# Fitting an antibody to a helix on a FeoA-like domain

The surface this antibody covers is mostly one short helix, where exposed hydrophobic side chains mix with polar and acidic ones, along with neighbouring loops and a second patch of charged residues. It belongs to a FeoA-like domain-containing protein from Aureispira, a family associated with ferrous iron transport.

Target sequence: MVLTDLNVGEKAIIENFNNPQVELVMTDMGCPLGTTIELYHKTLSNGPISIKTASGNLLAIRSNEAKNLTIRKQ

Starting antibody Fv: VH: EVQLVESGGGLIQPGGSLRLSCAASGLTLSRNSMHWVRQAPGKGLEWVSVLLSSGRTYYADSVKGRFTISRNNSKNTLYLQMNSLRAEDTAIYYCARGRNAALSSWGQGTLVTVSS VL: DIQMTQSPSSVSASVGDRVTITCRASQGDPELFAWYQQKPGKAPQLLIYAASNLQSGVPPRFSGSGSGTDFTLTITSLQPEDFASYYCQQLNPYAKLTFGGGTKVEIK

The two are predicted to dock like this:
Amino acid sequence: MVLTDLNVGEKAIIENFNNPQVELVMTDMGCPLGTTIELYHKTLSNGPISIKTASGNLLAIRSNEAKNLTIRKQ
Amino acid sequence: EVQLVESGGGLIQPGGSLRLSCAASGLTLSRNSMHWVRQAPGKGLEWVSVLLSSGRTYYADSVKGRFTISRNNSKNTLYLQMNSLRAEDTAIYYCARGRNAALSSWGQGTLVTVSS
Amino acid sequence: DIQMTQSPSSVSASVGDRVTITCRASQGDPELFAWYQQKPGKAPQLLIYAASNLQSGVPPRFSGSGSGTDFTLTITSLQPEDFASYYCQQLNPYAKLTFGGGTKVEIK
Repeated sequence: MVLTDLNVGEKAIIENFNNPQVELVMTDMGCPLGTTIELYHKTLSNGPISIKTASGNLLAIRSNEAKNLTIRKQ
Repeated sequence: EVQLVESGGGLIQPGGSLRLSCAASGLTLSRNSMHWVRQAPGKGLEWVSVLLSSGRTYYADSVKGRFTISRNNSKNTLYLQMNSLRAEDTAIYYCARGRNAALSSWGQGTLVTVSS
Repeated sequence: DIQMTQSPSSVSASVGDRVTITCRASQGDPELFAWYQQKPGKAPQLLIYAASNLQSGVPPRFSGSGSGTDFTLTITSLQPEDFASYYCQQLNPYAKLTFGGGTKVEIK
């Protein structure tokens, strides 16, 4: 499943990045492969998605970028 | 405080090989994206390669197939293996740490001269 | 690949002047755009990331702006320590960084 499939409050582990640019951006934001994330905020449209990291940081991710994160729901 | 210290530069003939090292302190290489950037004498900056925390690597077209970026996590050291060196590879080579799709910390650089 | 045209290639200015440096990119994304300062004999240092965010420790006389394919670095009151070369940079879709050609700022 991809990040856009996750519901608010659900946690997941990042298993893969389907795009090299997204992988670099997410790694630079502290979310490399194997990172546990929680969906914090999600709009009803193709708007930005907010995730919370294990450290408590909030990150905003564009919907198109979020479709490139392959995750495993916990 | 992040510190990056490059070493291993020197004079080499065309076709030769050289391995650069970048010793890191104040960060964990396996949790960061790490880059090599070079600058020919009197010229601008040229991005060379990145190693992501996942172990995935990407290269500039000018070095792909000849250069290999790697790390040793227990030594917290980044490497650039340079093979089939050419005169146009002559440059100061910097290692740098990626943050926010930019290079937030840089080493001092190490000079590589490729000349007959 | 992203093509980056940085201008001017050099500028001579006096202390207190306003200096503007531009980069035009073949493709632009402000969130992936950065500016660097490099003093003679030194490594580059990050000034601005995400087109307009000042890196920690950077004086407020530096500012960045831009959208689409045109990006600008502005120094609002040039100081003697601002003698340096300046480079723009952008992350491209293939996880490569592309630098502009550089701008050398010289004080008259």

Numbering runs sequentially along each chain and follows no antibody scheme. Antibody residues are marked heavy-chain or light-chain, and all others belong to the target. Every structure and binding effect here is a computer prediction, with nothing measured.

The main helix spans P20 to M29. The heavy chain meets it at P20, E23, L24 and D28, while the light chain covers P20, Q21 and L24 and reaches R62, near E65. Each trial alters the working design, the best sequence so far, and is compared with it.

## 1. Light-chain L91P

Light-chain L91, in CDR-L3, rests against Q21 and L24. Replacing it with proline is expected to hurt binding.

Proline makes no lasting contact with the target, and light-chain E31, L32 and N92 lose interactions too. Its compact ring and constrained backbone may both shorten the reach and disturb the loop.

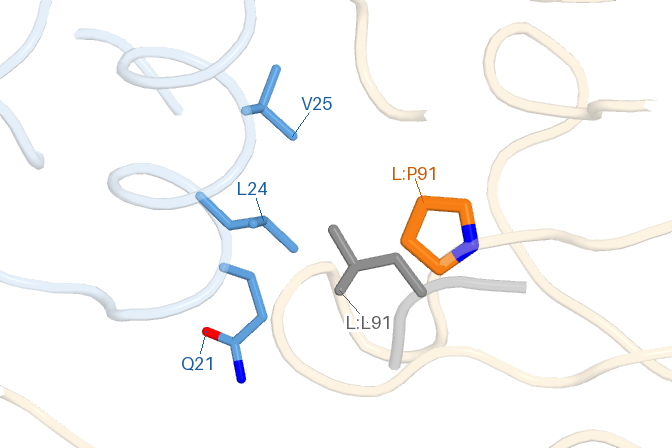
Light-chain L91P beside Q21, L24 and V25, with the old side chain gray, the new one orange and target residues blue. In every panel, a dashed line is a polar contact in that particular model; some don't hold up in repeat predictions, and the text doesn't count them.

## 2. Light-chain D29W

Light-chain D29, in CDR-L1, forms a salt bridge with R62. Tryptophan here is expected to hurt.

The ring lies against Q21, V25 and E65, and heavy-chain R56 gains a hydrogen bond to the F17 backbone. But the salt bridge disappears, as does packing by light-chain E31 and L32. A bulky, uncharged group probably suits this charged patch poorly.

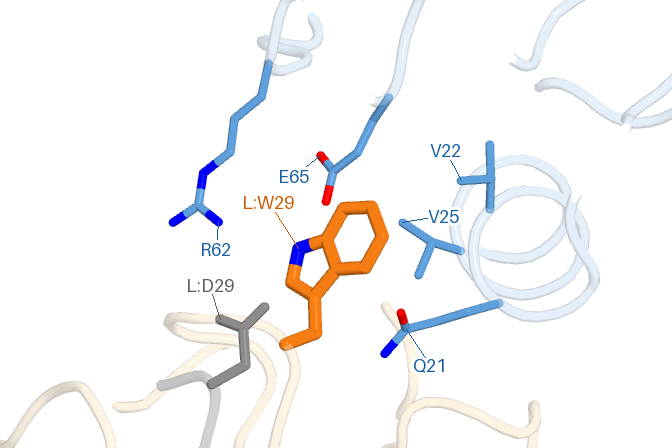
Light-chain D29W with Q21, V22, V25, R62 and E65.

## 3. Light-chain N92E

Light-chain N92 hydrogen-bonds to Q21 through its backbone. Switching to glutamate is expected to make little difference.

The bond survives, as it can when the side chain takes no part in it. Light-chain A95 gains contact with L24 while light-chain L32 leaves Q21, possibly an even trade.

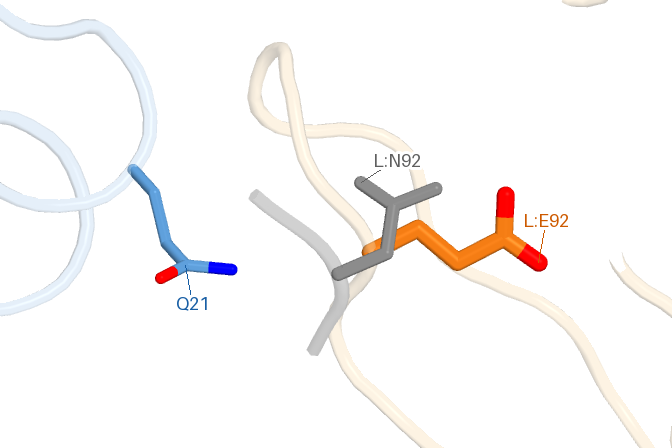
Light-chain N92E next to Q21.

## 4. Heavy-chain S33F and light-chain L91F/Y94M

Heavy-chain S33 hydrogen-bonds to D28, light-chain L91 sits against Q21 and L24, and light-chain Y94 only grazes P20. Together, the substitutions are expected to hurt badly.

The complex can no longer be modelled reliably, so new contacts are unknown. Phenylalanine cannot supply serine's hydrogen bond, and the added rings may crowd the helix, but no one substitution can be blamed.

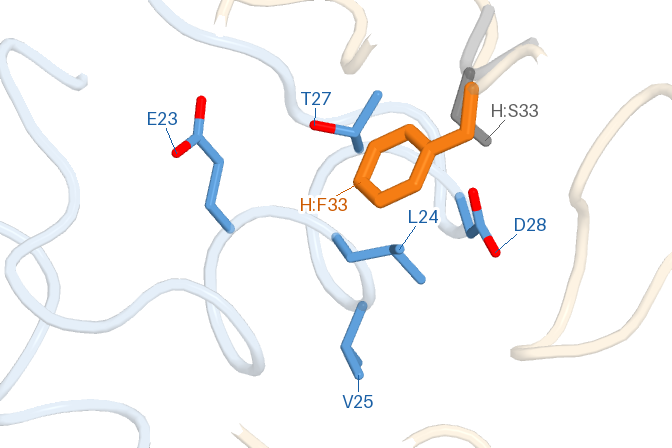
Heavy-chain S33F, laid onto the earlier design's pose, with E23, L24, V25, T27 and D28.

## 5. Heavy-chain R56A

Heavy-chain R56, in CDR-H2, makes a hydrogen bond to N16 and a salt bridge with E23. Cutting it back to alanine is expected to leave binding about the same.

Alanine keeps only faint contact with E23. The lost interactions may be worth little overall, since pairing polar groups also means stripping away their water.

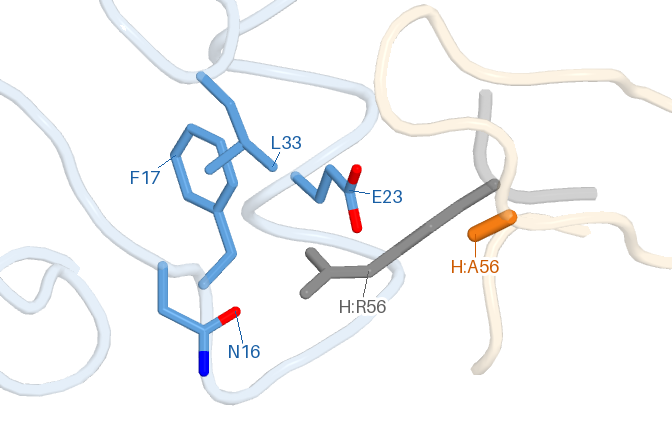
Heavy-chain R56A with N16, F17, E23 and L33.

## 6. Light-chain D29K

Lysine reverses the charge of light-chain D29, the salt-bridge partner of R62. No real change in binding is expected.

The lysine sits near the like-charged R62 but pairs with E65. Light-chain E31 stops leaning on R62 and lies near the like-charged E65. With both signs on offer, this patch seems able to accept either charge, which may be why lysine fares better than tryptophan.

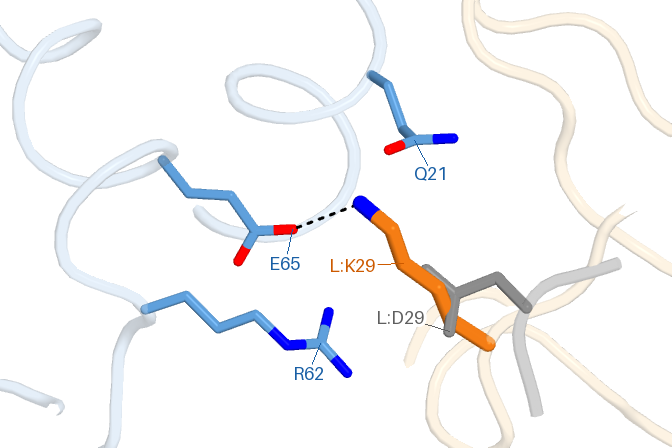
Light-chain D29K with Q21, R62 and E65.

## 7. Heavy-chain R56K

This substitution keeps the positive charge of heavy-chain R56, which contacts N16 and E23. It is expected to hurt.

Lysine retains the E23 salt bridge and loses the N16 hydrogen bond. Alanine gave up both without a penalty, so the contacts do not explain this result.

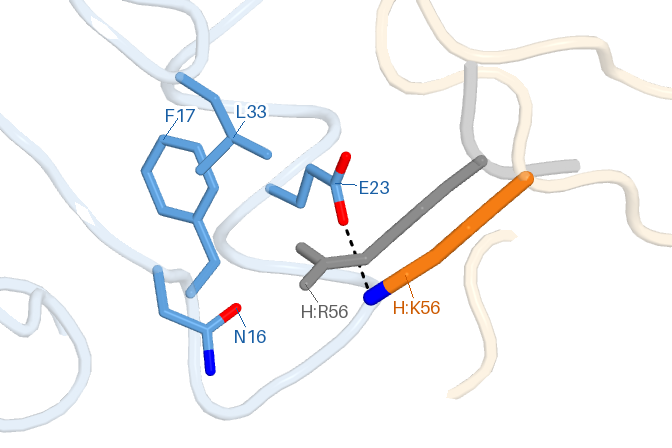
Heavy-chain R56K with N16, F17, E23 and L33.

## 8. Heavy-chain S53Q

Heavy-chain S53 just brushes T27 and P32. Lengthening it to glutamine is expected to hurt binding.

Glutamine settles against P32 and hydrogen-bonds to the L33 backbone, so the contacts alone would suggest a gain. Pinning down a flexible polar side chain may cost more than it returns.

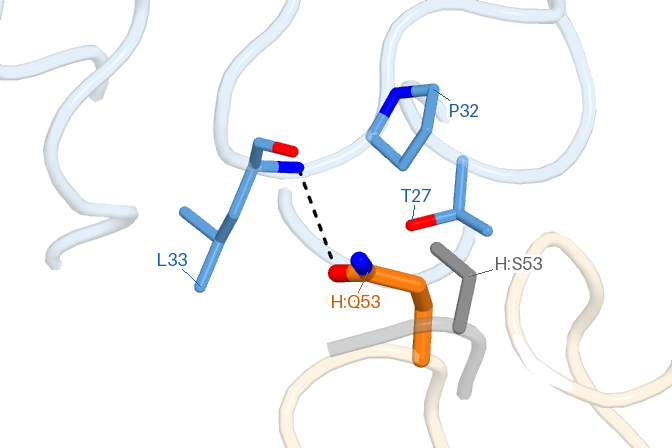
Heavy-chain S53Q with T27, P32 and L33.

## 9. Heavy-chain R31Y/R56K and light-chain L91K

Heavy-chain R31 skims G30 and P32, heavy-chain R56 engages N16 and E23, and light-chain L91 covers Q21 and L24. This combination is expected to hurt severely.

No dependable binding arrangement emerges. Heavy-chain R56K was already unfavourable alone, and a charge beside the hydrophobic L24 could add to the cost, though the effects cannot be separated.

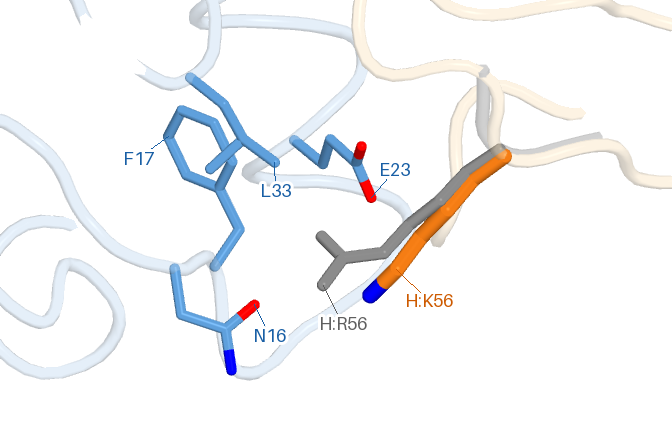
Heavy-chain R56K, laid onto the earlier design's pose, with N16, F17, E23 and L33.

## 10. Heavy-chain A102F and light-chain L91F/P93V

Heavy-chain A102 has marginal contact with D28, as light-chain P93 does with N19 and Q21, while light-chain L91 lies against Q21 and L24. The three substitutions are expected to hurt a great deal.

The antibody's placement becomes too uncertain to read contacts from. Extra bulk and the loss of a loop-stiffening proline are both plausible causes. Like trials 4 and 9, this one replaces light-chain L91, which is suggestive but does not isolate it.

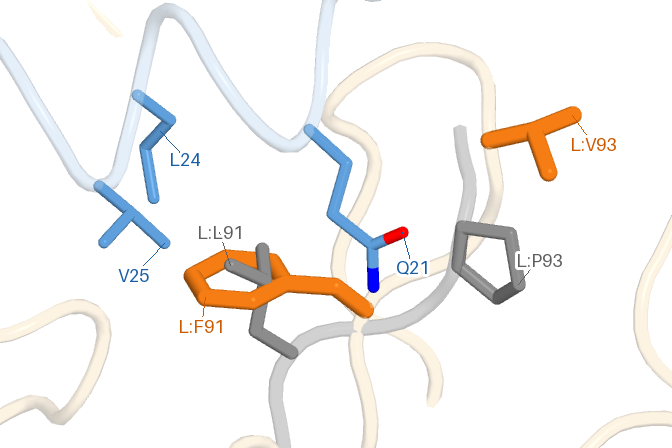
Light-chain L91F/P93V with Q21, L24 and V25.

## 11. Light-chain N92D

Aspartate gives light-chain N92, whose backbone bonds to Q21, a negative charge with almost no change in shape. It is expected to help, and this variant becomes the working design.

The backbone bond remains and nothing new appears, so the contacts do not account for the gain. Glutamate brought the same charge without benefit, hinting that the shorter side chain matters, perhaps for loop shape.

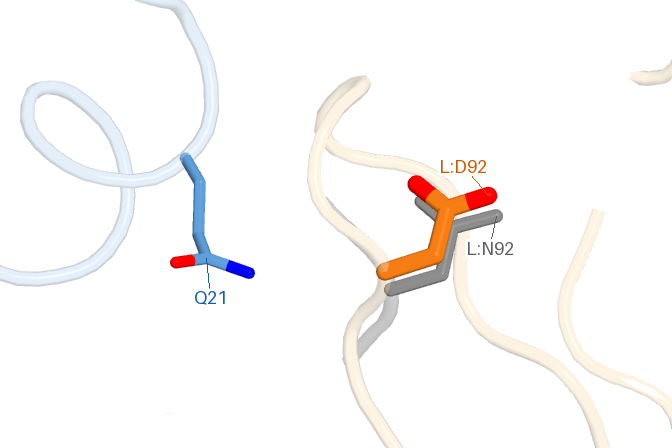
Light-chain N92D next to Q21.

## 12. Heavy-chain A101H

Heavy-chain A101, in CDR-H3, hydrogen-bonds to D28 through its backbone. Histidine at this position is expected to hurt greatly.

Its ring reaches V25 and M29, but the D28 bond is lost. A rigid, polar ring may fit these hydrophobic residues poorly and push the backbone out of place.

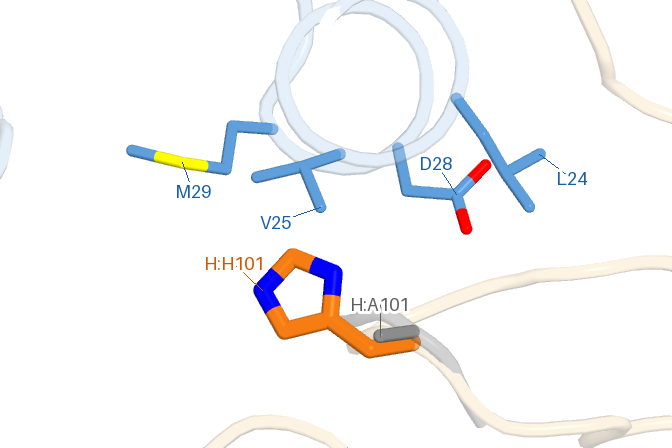
Heavy-chain A101H with L24, V25, D28 and M29.

## 13. Heavy-chain Y58R and light-chain E31R/Y94S

Heavy-chain Y58 rests on P20, light-chain E31 lies against R62, and light-chain Y94 is at the fringe of P20. The set is expected to help, and all three substitutions join light-chain N92D in the working design.

Light-chain R31 forms a salt bridge with E65 while staying against R62, despite their like charges. Heavy-chain R58 still meets P20, and light-chain S94 remains peripheral. Elsewhere, heavy-chain R56 gains a bond to the F17 backbone and light-chain L32 leaves Q21. The E65 pairing is a plausible contributor, but credit belongs to the set.

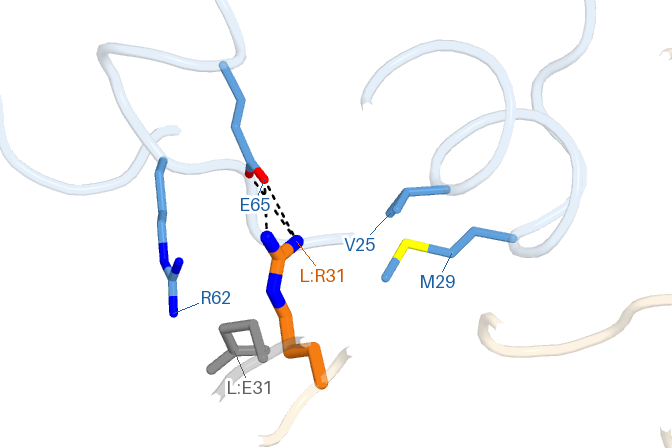
Light-chain E31R with V25, M29, R62 and E65.

## 14. Heavy-chain A101I

Isoleucine replaces heavy-chain A101, whose backbone bonds to D28. This is expected to help binding and is carried forward.

Like histidine, isoleucine reaches V25 and M29, but it preserves the D28 bond. Heavy-chain N100 also gains a backbone-to-backbone hydrogen bond with D28. The likely advantage is a nonpolar side chain that covers the hydrophobic patch while leaving the loop seated.

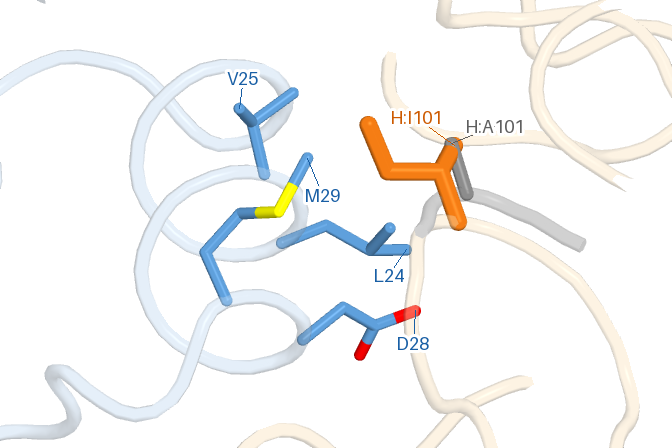
Heavy-chain A101I with L24, V25, D28 and M29.

## 15. Heavy-chain L52M/G98T/I101V

In the heavy chain, L52 lies against E23 and L24, G98 hardly reaches D28, and I101 covers V25 and M29 while bonding to D28. Changing all three is expected to hurt, so the working design stands.

Methionine adds contact with P20 and threonine hydrogen-bonds to D28. The shorter valine keeps V25 and the D28 bond but misses M29. Heavy-chain R31 also leaves P32, and the backbone bonds of heavy-chain S54 to E23 and heavy-chain R99 to D28 vanish. These losses probably outweigh the gains, though their individual causes are unresolved.

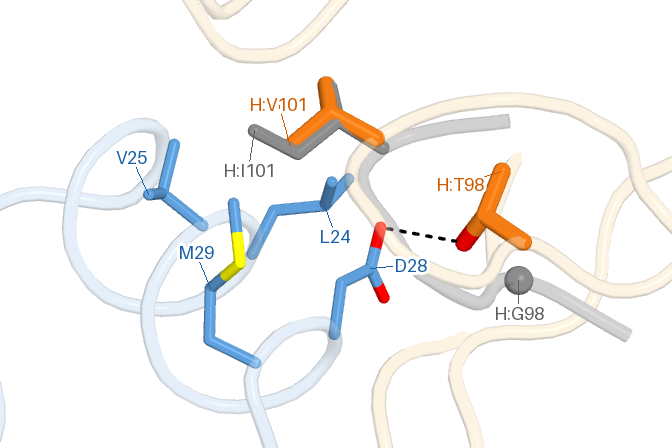
Heavy-chain G98T/I101V with L24, V25, D28 and M29.

## 16. Light-chain L91P

Light-chain L91 still touches Q21 and L24, and proline is now tried in the updated design. Binding is expected to stay roughly level, and leucine is retained.

This time proline keeps contact with L24, joined by light-chain A95, although heavy-chain R99 and I101 lose their backbone bonds to D28. The contrast with trial 1 suggests that a substitution's cost depends on the surrounding sequence.

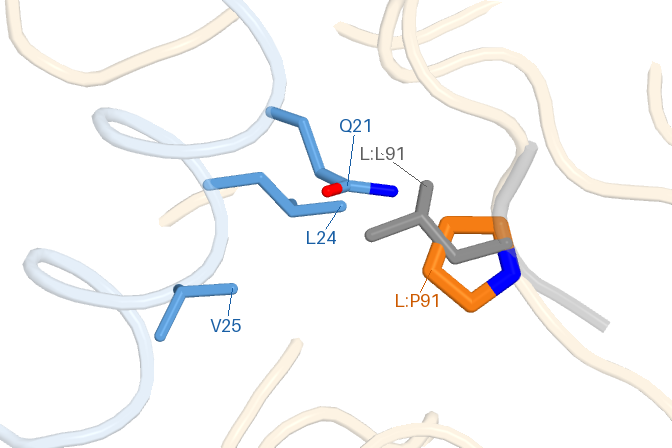
Light-chain L91P with Q21, L24 and V25.

## What this target wants from a binder

The best design comes from trial 14 and carries heavy-chain Y58R/A101I and light-chain E31R/N92D/Y94S. It is predicted to bind far better than the starting antibody, with a confidently modelled interface.

Final sequence: VH: EVQLVESGGGLIQPGGSLRLSCAASGLTLSRNSMHWVRQAPGKGLEWVSVLLSSGRTRYADSVKGRFTISRNNSKNTLYLQMNSLRAEDTAIYYCARGRNIALSSWGQGTLVTVSS VL: DIQMTQSPSSVSASVGDRVTITCRASQGDPRLFAWYQQKPGKAPQLLIYAASNLQSGVPPRFSGSGSGTDFTLTITSLQPEDFASYYCQQLDPSAKLTFGGGTKVEIK

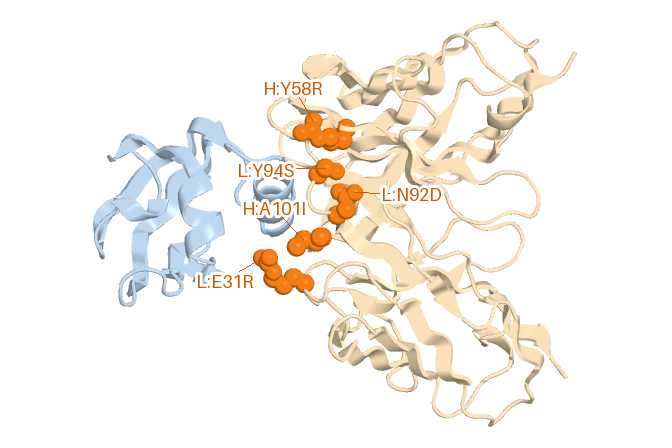
The final complex, with the target pale blue, the antibody pale orange and the side chains that differ from the start as orange spheres.

The predictions favour polar anchoring and nonpolar cover along the main helix. D28 is held by the small, hydroxyl-bearing heavy-chain S33 and the backbone of heavy-chain residues 99 to 101. At heavy-chain 101, isoleucine covers V25 and M29 without disturbing that anchor. Leucines at heavy-chain 52 and light-chain 91 cover L24, and light-chain 92 bonds to Q21 through its backbone, with aspartate the preferred residue.

Around the edges, heavy-chain S54 and R56 engage E23, though the arginine appears dispensable. The R62 and E65 patch suits charged partners, supplied here by light-chain D29 and R31.

The predictions argue against histidine at heavy-chain 101, tryptophan at light-chain 29, glutamine at heavy-chain 53 and lysine at heavy-chain 56. They also advise caution with light-chain L91, whose replacement never helps, alone or in combination. Added contacts are not enough on this surface: the favoured designs keep the hydrogen bonds to D28 and Q21 as they make them.